# Editing a minibinder against the glycerol uptake operon antiterminator

The starting design was a helical minibinder of 75 residues, with its first two helices laid against the glycerol uptake operon antiterminator regulatory protein from Bacillota. All structures here, and all verdicts on whether an edit strengthened, weakened or preserved binding, were computed rather than measured.

Target sequence: MAQLWRWLATSPVIAVVRSSDAVSEALAAPARCVLLATGDIASVGSDTHLFHTRGKIVFLHTDLIAGLGGDQAAVRFIARRLKPDGILTTHSQLIQAAHKEGLITIQSLFLLDSLAVKNGLTAVLKSRPAAVHVLPGILPRVIREIKATCRLPLIAGGLIRSRRDVEEALAAGAVACATGKTRLWWLGEELPAGTGAVREVVGEEH

Starting design: MKDPYQFAFEFDRKMDELFDKAEEKYSDSEIAEVREEALKEMAERYREFKEGPQSEGDIDDAYRDAQERLEQLKQ

The two are predicted to dock like this:
């Protein structure tokens, strides 16, 4: 886990792979973290292995992988057979099971209004993921609002299309941006380091 | 499409497809303006359908609305 935050501090872009066509570019890009948001139970294991051979940290968006169940048996299968570094899910009930199996956990929250923010924070306090993925990621004021009341690392995602979008999300307190826009996977070291409290939280508060 | 987060993800993907094409004709600020309105509409569709199923038809409608807004900027 500490290695993940060090890498995001220097390269704060997570490559979201939304189609098989993007795998080659995600392998080649300097982005060190990959989120697999496509494929099925038959293909995602070999894709995970392939990314690992290139030194990538791999997350599975379990909600978007066809053929995976939404239960604890699916989490055990992911951890023991697919062997990603972690999972991203909207289902808070899977977070504790994934923790138990040693997976890094990201809970995804859809935050378009103040009620959704309140409900999402309540869910996160209960599930206690390693990080929170906020969707959409182009609302800096929402990111700041969550950061003011949530000490977990925030990952901004959704509709991030430009370097400015990334810079604004980082300035608002996100530690990283998850984007499917392949051009942004190449920004690497040219981005400012995440300004959130992630570096201070690593290994000390959990 | 029953999961509101799957709806939001597919909406995000479809809007990125539209805006990728729009970069050929429109400036970053013009696209950002339409993107802001598309988010507002996504929030309204999310509230309207979170108790029931979301469909690809709803996403197709949102794509068309954003496309029309882009075209209005050229007037």

Helix 1 of the binder began hydrophobic and ended acidic. Its Y5 and A8 rested against target F110, and its F9 against target L64. Farther along, binder D12, D16, D20 and E23 formed salt bridges across a basic patch made of target R18, R161, K181 and R183.

On helix 2, binder R35 paired with target D165 and hydrogen-bonded to the backbone of target L159. Binder L39, M42, A43 and Y46 covered a nonpolar surface that included target F110, L112, P136 and I138. Each candidate was built on, and compared with, the best design so far, called the working design.

## Candidate 1: A43F

With A43F in place, the binder was predicted to bind the target better. The alanine on helix 2 had reached only target L112, while phenylalanine kept that contact and extended to target L139. Binder Y46 also gained contact with target L112. The ring probably filled hydrophobic space that a methyl group had left empty. A43F joined the working design.

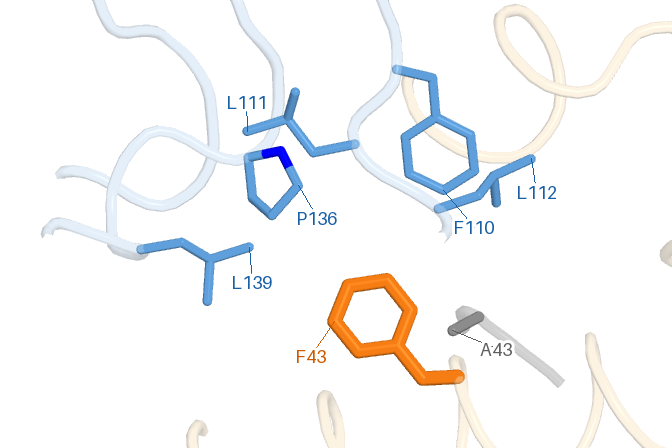
A43F beside target L111, L112, P136 and L139, with the old side chain in gray, the new one in orange and target residues in blue. Here and below, any dashes link polar atoms that lie close in one sampled model; the discussion ignores those that don't recur across predictions.

## Candidate 2: D12Q + Y46M

Placed in the working design, D12Q + Y46M appeared favorable to predicted binding. Binder D12 had held a salt bridge with target R18, touched target G158 and hydrogen-bonded to the backbone of target L159. Glutamine gave these up and simply lay against L159. On helix 2, M46 kept the tyrosine's contact with target F110 but lost target L112, which binder R47 now touched.

The contacts did not readily explain the gain. A neutral amide may have been cheaper to bury than a carboxylate, or flexible methionine may have fitted better, but neither edit was tested alone. Both were carried forward.

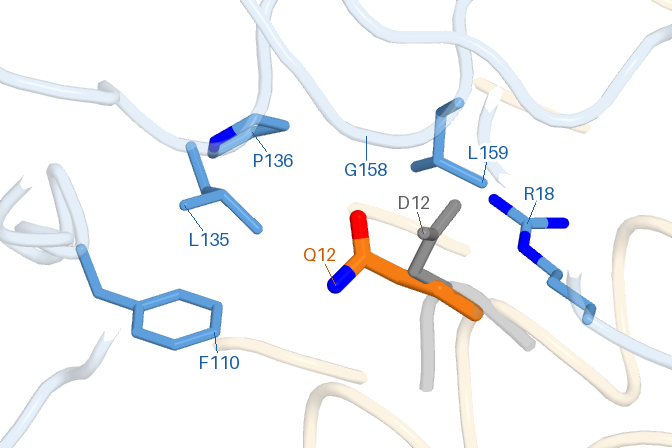
D12Q among target residues including R18, G158 and L159.

## Candidate 3: E23Q

For this binder, E23Q was computed to hinder binding. The glutamate on helix 1 had formed salt bridges with target R161, K181 and R183, whereas glutamine managed only a hydrogen bond to R161. The two side chains are almost the same size, so the negative charge was probably what suited this basic patch. The working design kept E23.

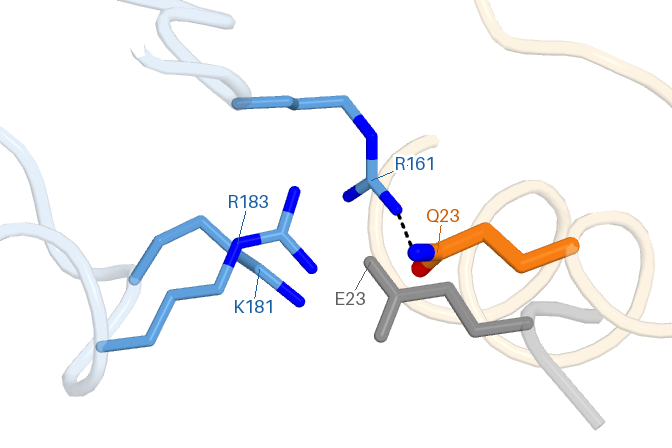
E23Q with target R161, K181 and R183.

## Candidate 4: D20Y + E23G

Were D20Y + E23G adopted, the target was expected to be held far more weakly. Binder D20 and E23 had both paired with target R161 and K181, and E23 with R183 as well. The candidate could not be placed reliably on the target, so its new contacts were unknown.

Losing both acids was a likely cause, although tyrosine's bulk and glycine's tendency to destabilize helices could also have contributed. Neither edit was kept.

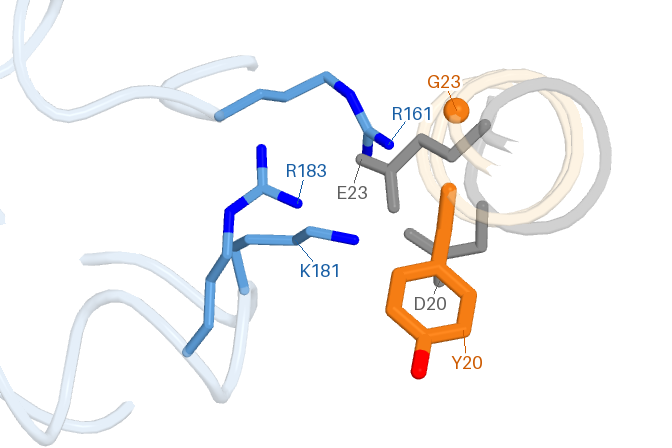
D20Y + E23G laid onto the earlier design's pose, near target R161, K181 and R183.

## Candidate 5: L39V

With L39V, the modelled binder bound its target better. Leucine on helix 2 had touched target P136 and I138, and the shorter valine kept only P136. New contacts appeared elsewhere, however: binder F9 met target T90, binder M46 reached target L112, and binder R47 hydrogen-bonded to the backbone of that same leucine. Trimming one side chain may have let the rest of the binder settle closer. L39V entered the working design.

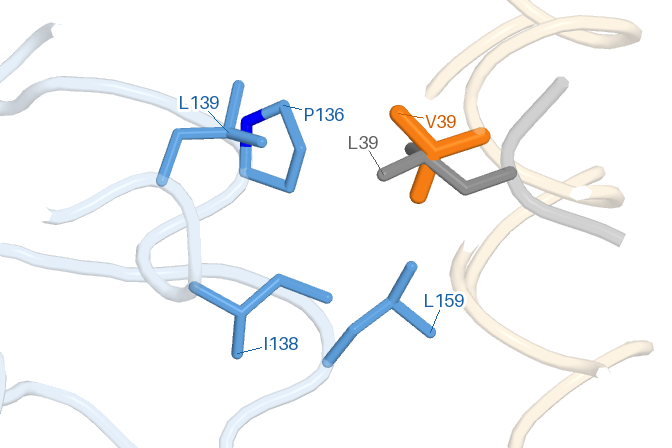
L39V with target P136, I138, L139 and L159.

## Candidate 6: D16E + E36M

D16E + E36M seemed inconsequential for predicted binding. Binder D16 had formed salt bridges with target R18 and R161. The longer glutamate kept the R161 bridge, lay along target R18, L159 and R161, and hydrogen-bonded to the L159 backbone. Binder E36 had lacked a steady partner, whereas methionine there reached target I138 and L139.

These additions may have been offset by the loss of the R18 salt bridge and of binder M42's contact with target P136. The working design stayed as it was.

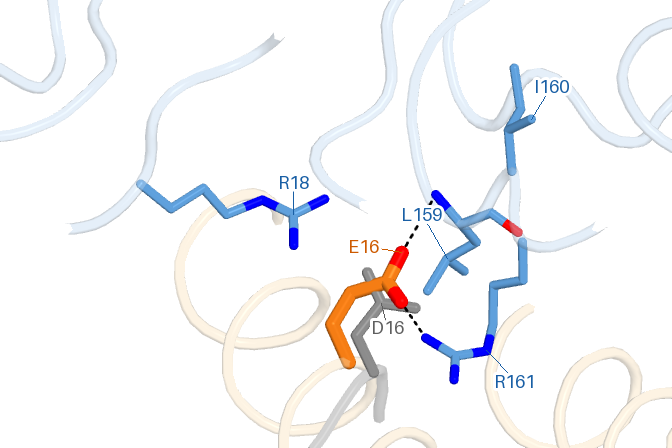
D16E with target R18, L159, I160 and R161.

## Candidate 7: F43V

In this binder, F43V hindered predicted binding. The phenylalanine had been nestled among target L111, L112, P136 and L139, but valine reached only L112, just as the original alanine had. Together with candidate 1, this suggested that the pocket needed a side chain large enough to fill it, and that being hydrophobic was not sufficient. F43 stayed.

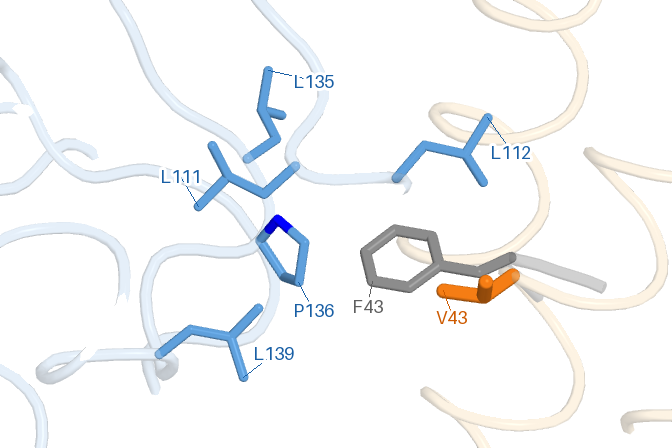
F43V with target L111, L112, L135, P136 and L139.

## Candidate 8: D28N

Adopting D28N was expected to weaken the hold on the target. The aspartate on helix 2 had only grazed target S162 and R183, and asparagine made no lasting contact. Such faint contacts explained little. One possibility was that the acid contributed longer-range attraction to the basic patch around target R183. The edit was dropped.

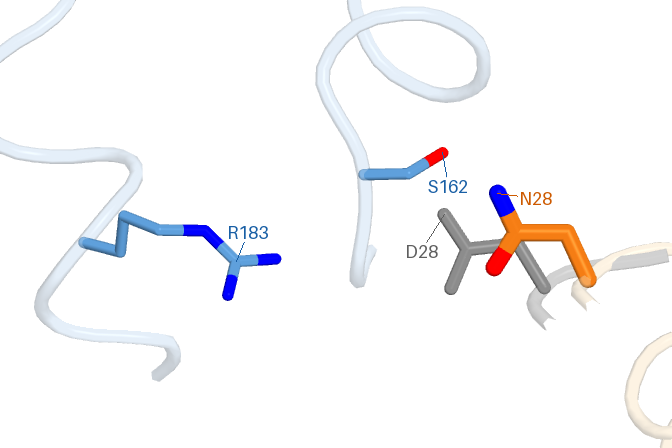
D28N with target S162 and R183.

## Candidate 9: R13F + K50R

Carrying R13F + K50R, the binder was predicted to bind about as well as before. Neither original residue had engaged the target steadily. F13 on helix 1 now leaned against target R18 and L64, while R50, in a binder loop, formed a salt bridge with target D113. Binder D16 also picked up target L159.

The extra contacts brought no clear benefit, and the structure did not show why. The pair was not adopted.

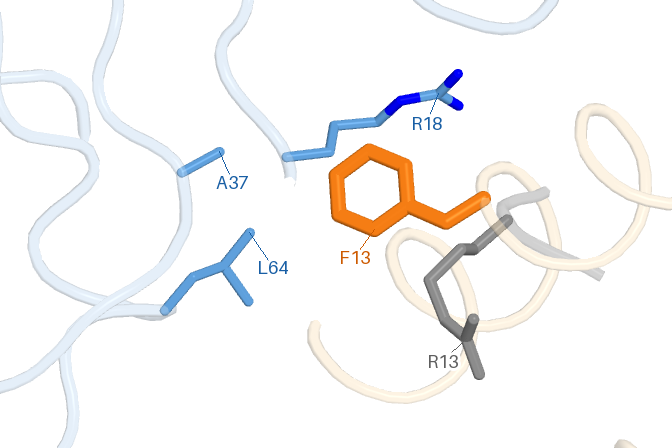
R13F with target R18, A37 and L64.

## Candidate 10: D16E

On its own in the working design, D16E appeared to make little difference to computed binding. As in candidate 6, glutamate kept the salt bridge to target R161, exchanged the one to target R18 for a packing contact, and hydrogen-bonded to the backbone of target L159. Binder M42 again lost target P136. This looked like an even trade, and the working design retained D16.

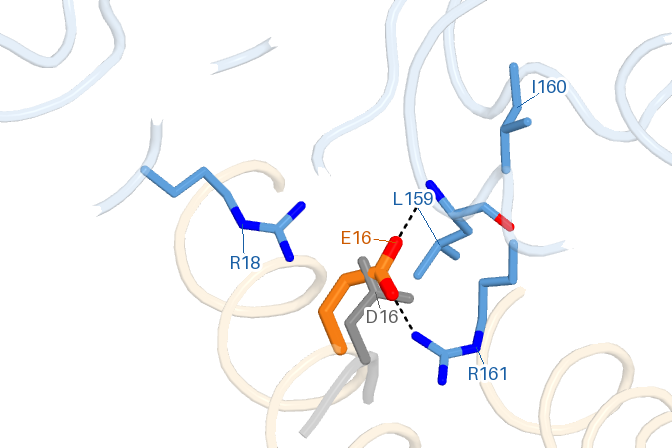
D16E alongside target R18, L159, I160 and R161.

## Candidate 11: D16S + F43Y

For this binder, D16S + F43Y was predicted to hinder binding severely. Serine only brushed target R18, L159 and R161, forfeiting the aspartate's salt bridges. Tyrosine stayed against target L111, L112 and P136 and hydrogen-bonded to the backbones of target L111 and L135, but it lost target L139. Binder M42 also parted from target P136.

Removing an acid from the basic patch could have been costly, as could burying a hydroxyl in a greasy pocket. The two effects were not separated, and both edits were discarded.

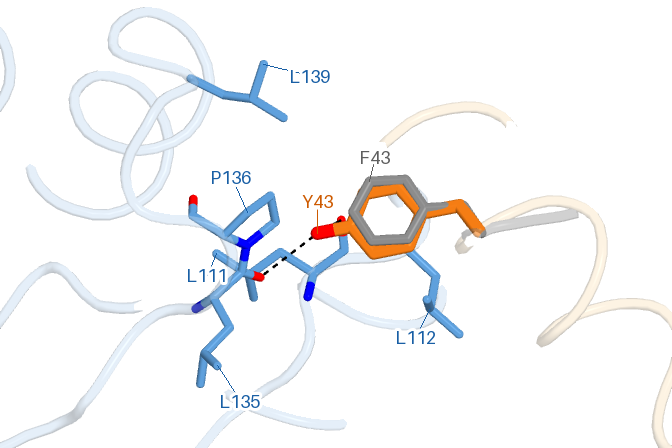
F43Y with target L111, L112, L135, P136 and L139.

## Candidate 12: Y5V

If Y5V were adopted, the predicted grip on the target would be weaker. Valine on helix 1 still touched target T90 and F110, as tyrosine had. The difference showed a helical turn away, where binder F9 lost target H61, T90 and F110 and met target A37 instead. The tyrosine ring may therefore have helped to position its neighbor. Y5 was kept.

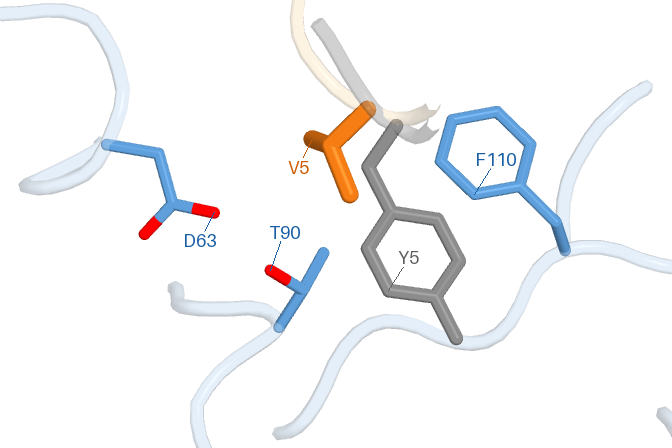
Y5V with target D63, T90 and F110.

## Candidate 13: R35W + M42F

With R35W + M42F in place, modelled binding was far worse. Binder R35 had combined a salt bridge to target D165, a hydrogen bond to the target L159 backbone, and packing against target I138 and L159. Tryptophan lay against target L159 and R161 with neither polar link. Phenylalanine at binder position 42 added target F110 and L159 to the methionine's contact with P136.

The whole binder shifted. Its P4 and Q12 found new contacts, but its F9 lost target T90 and F110, and its F19 lost a backbone hydrogen bond to target R161. The missing arginine, the added bulk or both may have unseated it. The pair was rejected.

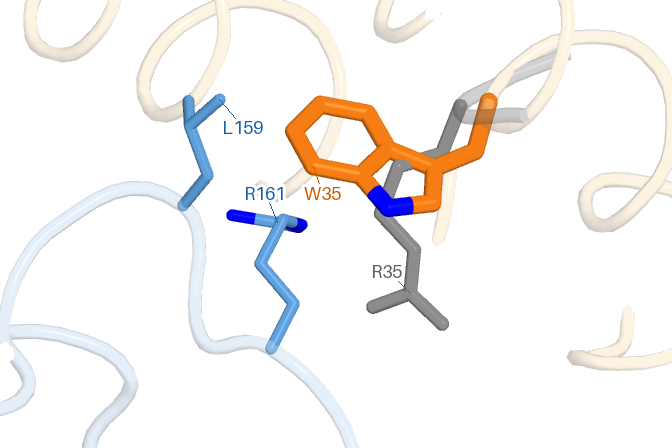
R35W with target L159 and R161, the old binder laid onto the new pose.

## Candidate 14: R13F + D16E

Added to the working design, R13F + D16E seemed favorable to predicted binding. Where binder R13 had made no steady contact, F13 rested against target R18 and L64. Binder E16 again lay along target R18, bridged to target R161 and hydrogen-bonded to the target L159 backbone, while binder M42 lost target P136.

These contacts had all appeared before, yet D16E alone had been neutral, as had R13F paired with K50R. Perhaps the ring and the longer acid worked together around target R18. Because R13F was never tried alone, it also remained possible that K50R had masked its benefit. Both edits joined the working design.

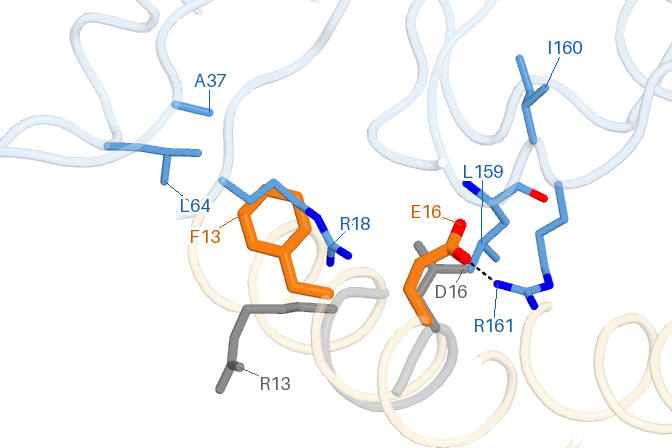
R13F + D16E with target residues including R18, L64, L159 and R161.

## Candidate 15: A8L + E56Q

Were A8L + E56Q taken up, the target was predicted to be held much more weakly. Leucine on helix 1 touched target F110, as alanine had, and position 56 on helix 3 had no steady target contact before or after. Binder D3, Q12 and E16 gained contacts, but helix 2 loosened: R35 stopped packing against target L159, V39 left target P136, and R47 lost its salt bridge with target D113.

The larger leucine may have acted as a wedge, although an effect of E56Q could not be excluded. Neither edit was carried forward.

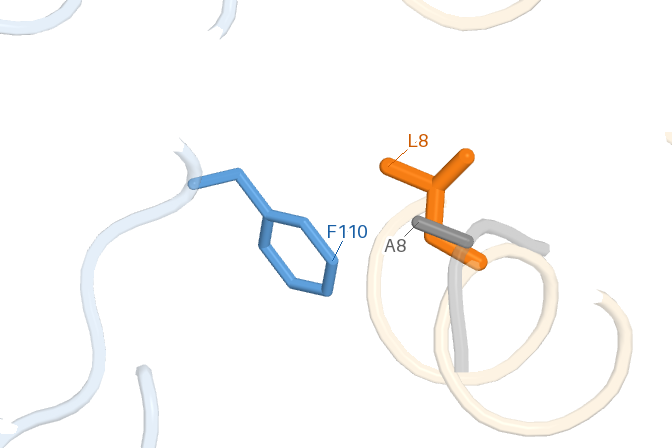
A8L with target F110.

## The final design and what the target favors

The best design was candidate 14, which carried D12Q + R13F + D16E + L39V + A43F + Y46M. It was predicted to bind far better than the starting design, with a confidently modelled interface.

Final design: MKDPYQFAFEFQFKMEELFDKAEEKYSDSEIAEVREEAVKEMFERMREFKEGPQSEGDIDDAYRDAQERLEQLKQ

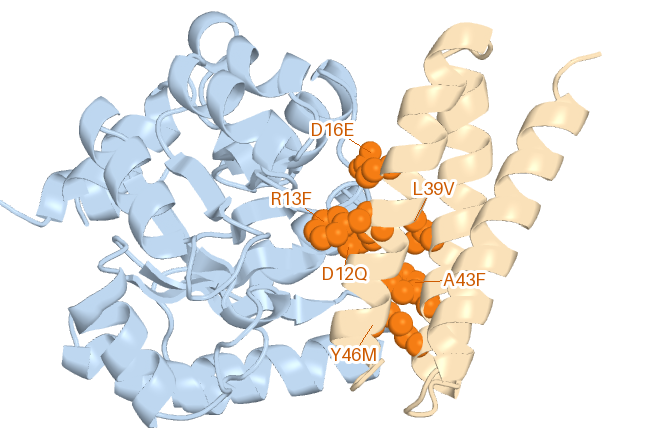
The final complex, with the target in pale blue, the binder in pale orange and side chains that differ from the start as orange spheres.

On helix 1, the predictions favored acids at binder positions 16, 20 and 23, facing the basic patch around target R161 and K181, with the clearest evidence for E23. They also favored aromatic Y5 beside F9, near target T90 and F110, and F13 together with E16 at target R18. Q12 and, on helix 2, M46 were supported only as a pair.

Elsewhere on helix 2, they favored phenylalanine at position 43, in the pocket lined by target L111, L112, P136 and L139, along with compact valine at 39 and an acid at 28. Binder R35 and R47 tied this helix to target D165 and D113.

The predictions argued against neutralizing binder E23 or D28 and against shrinking Y5 or F43. The largest predicted losses came from paired edits that removed charged anchors or added bulk at binder positions 8, 20, 35, 42 or 43, though no single edit could be blamed. Extra contacts alone were no guarantee of better predicted binding, especially when they came at the expense of contacts elsewhere on the two helices.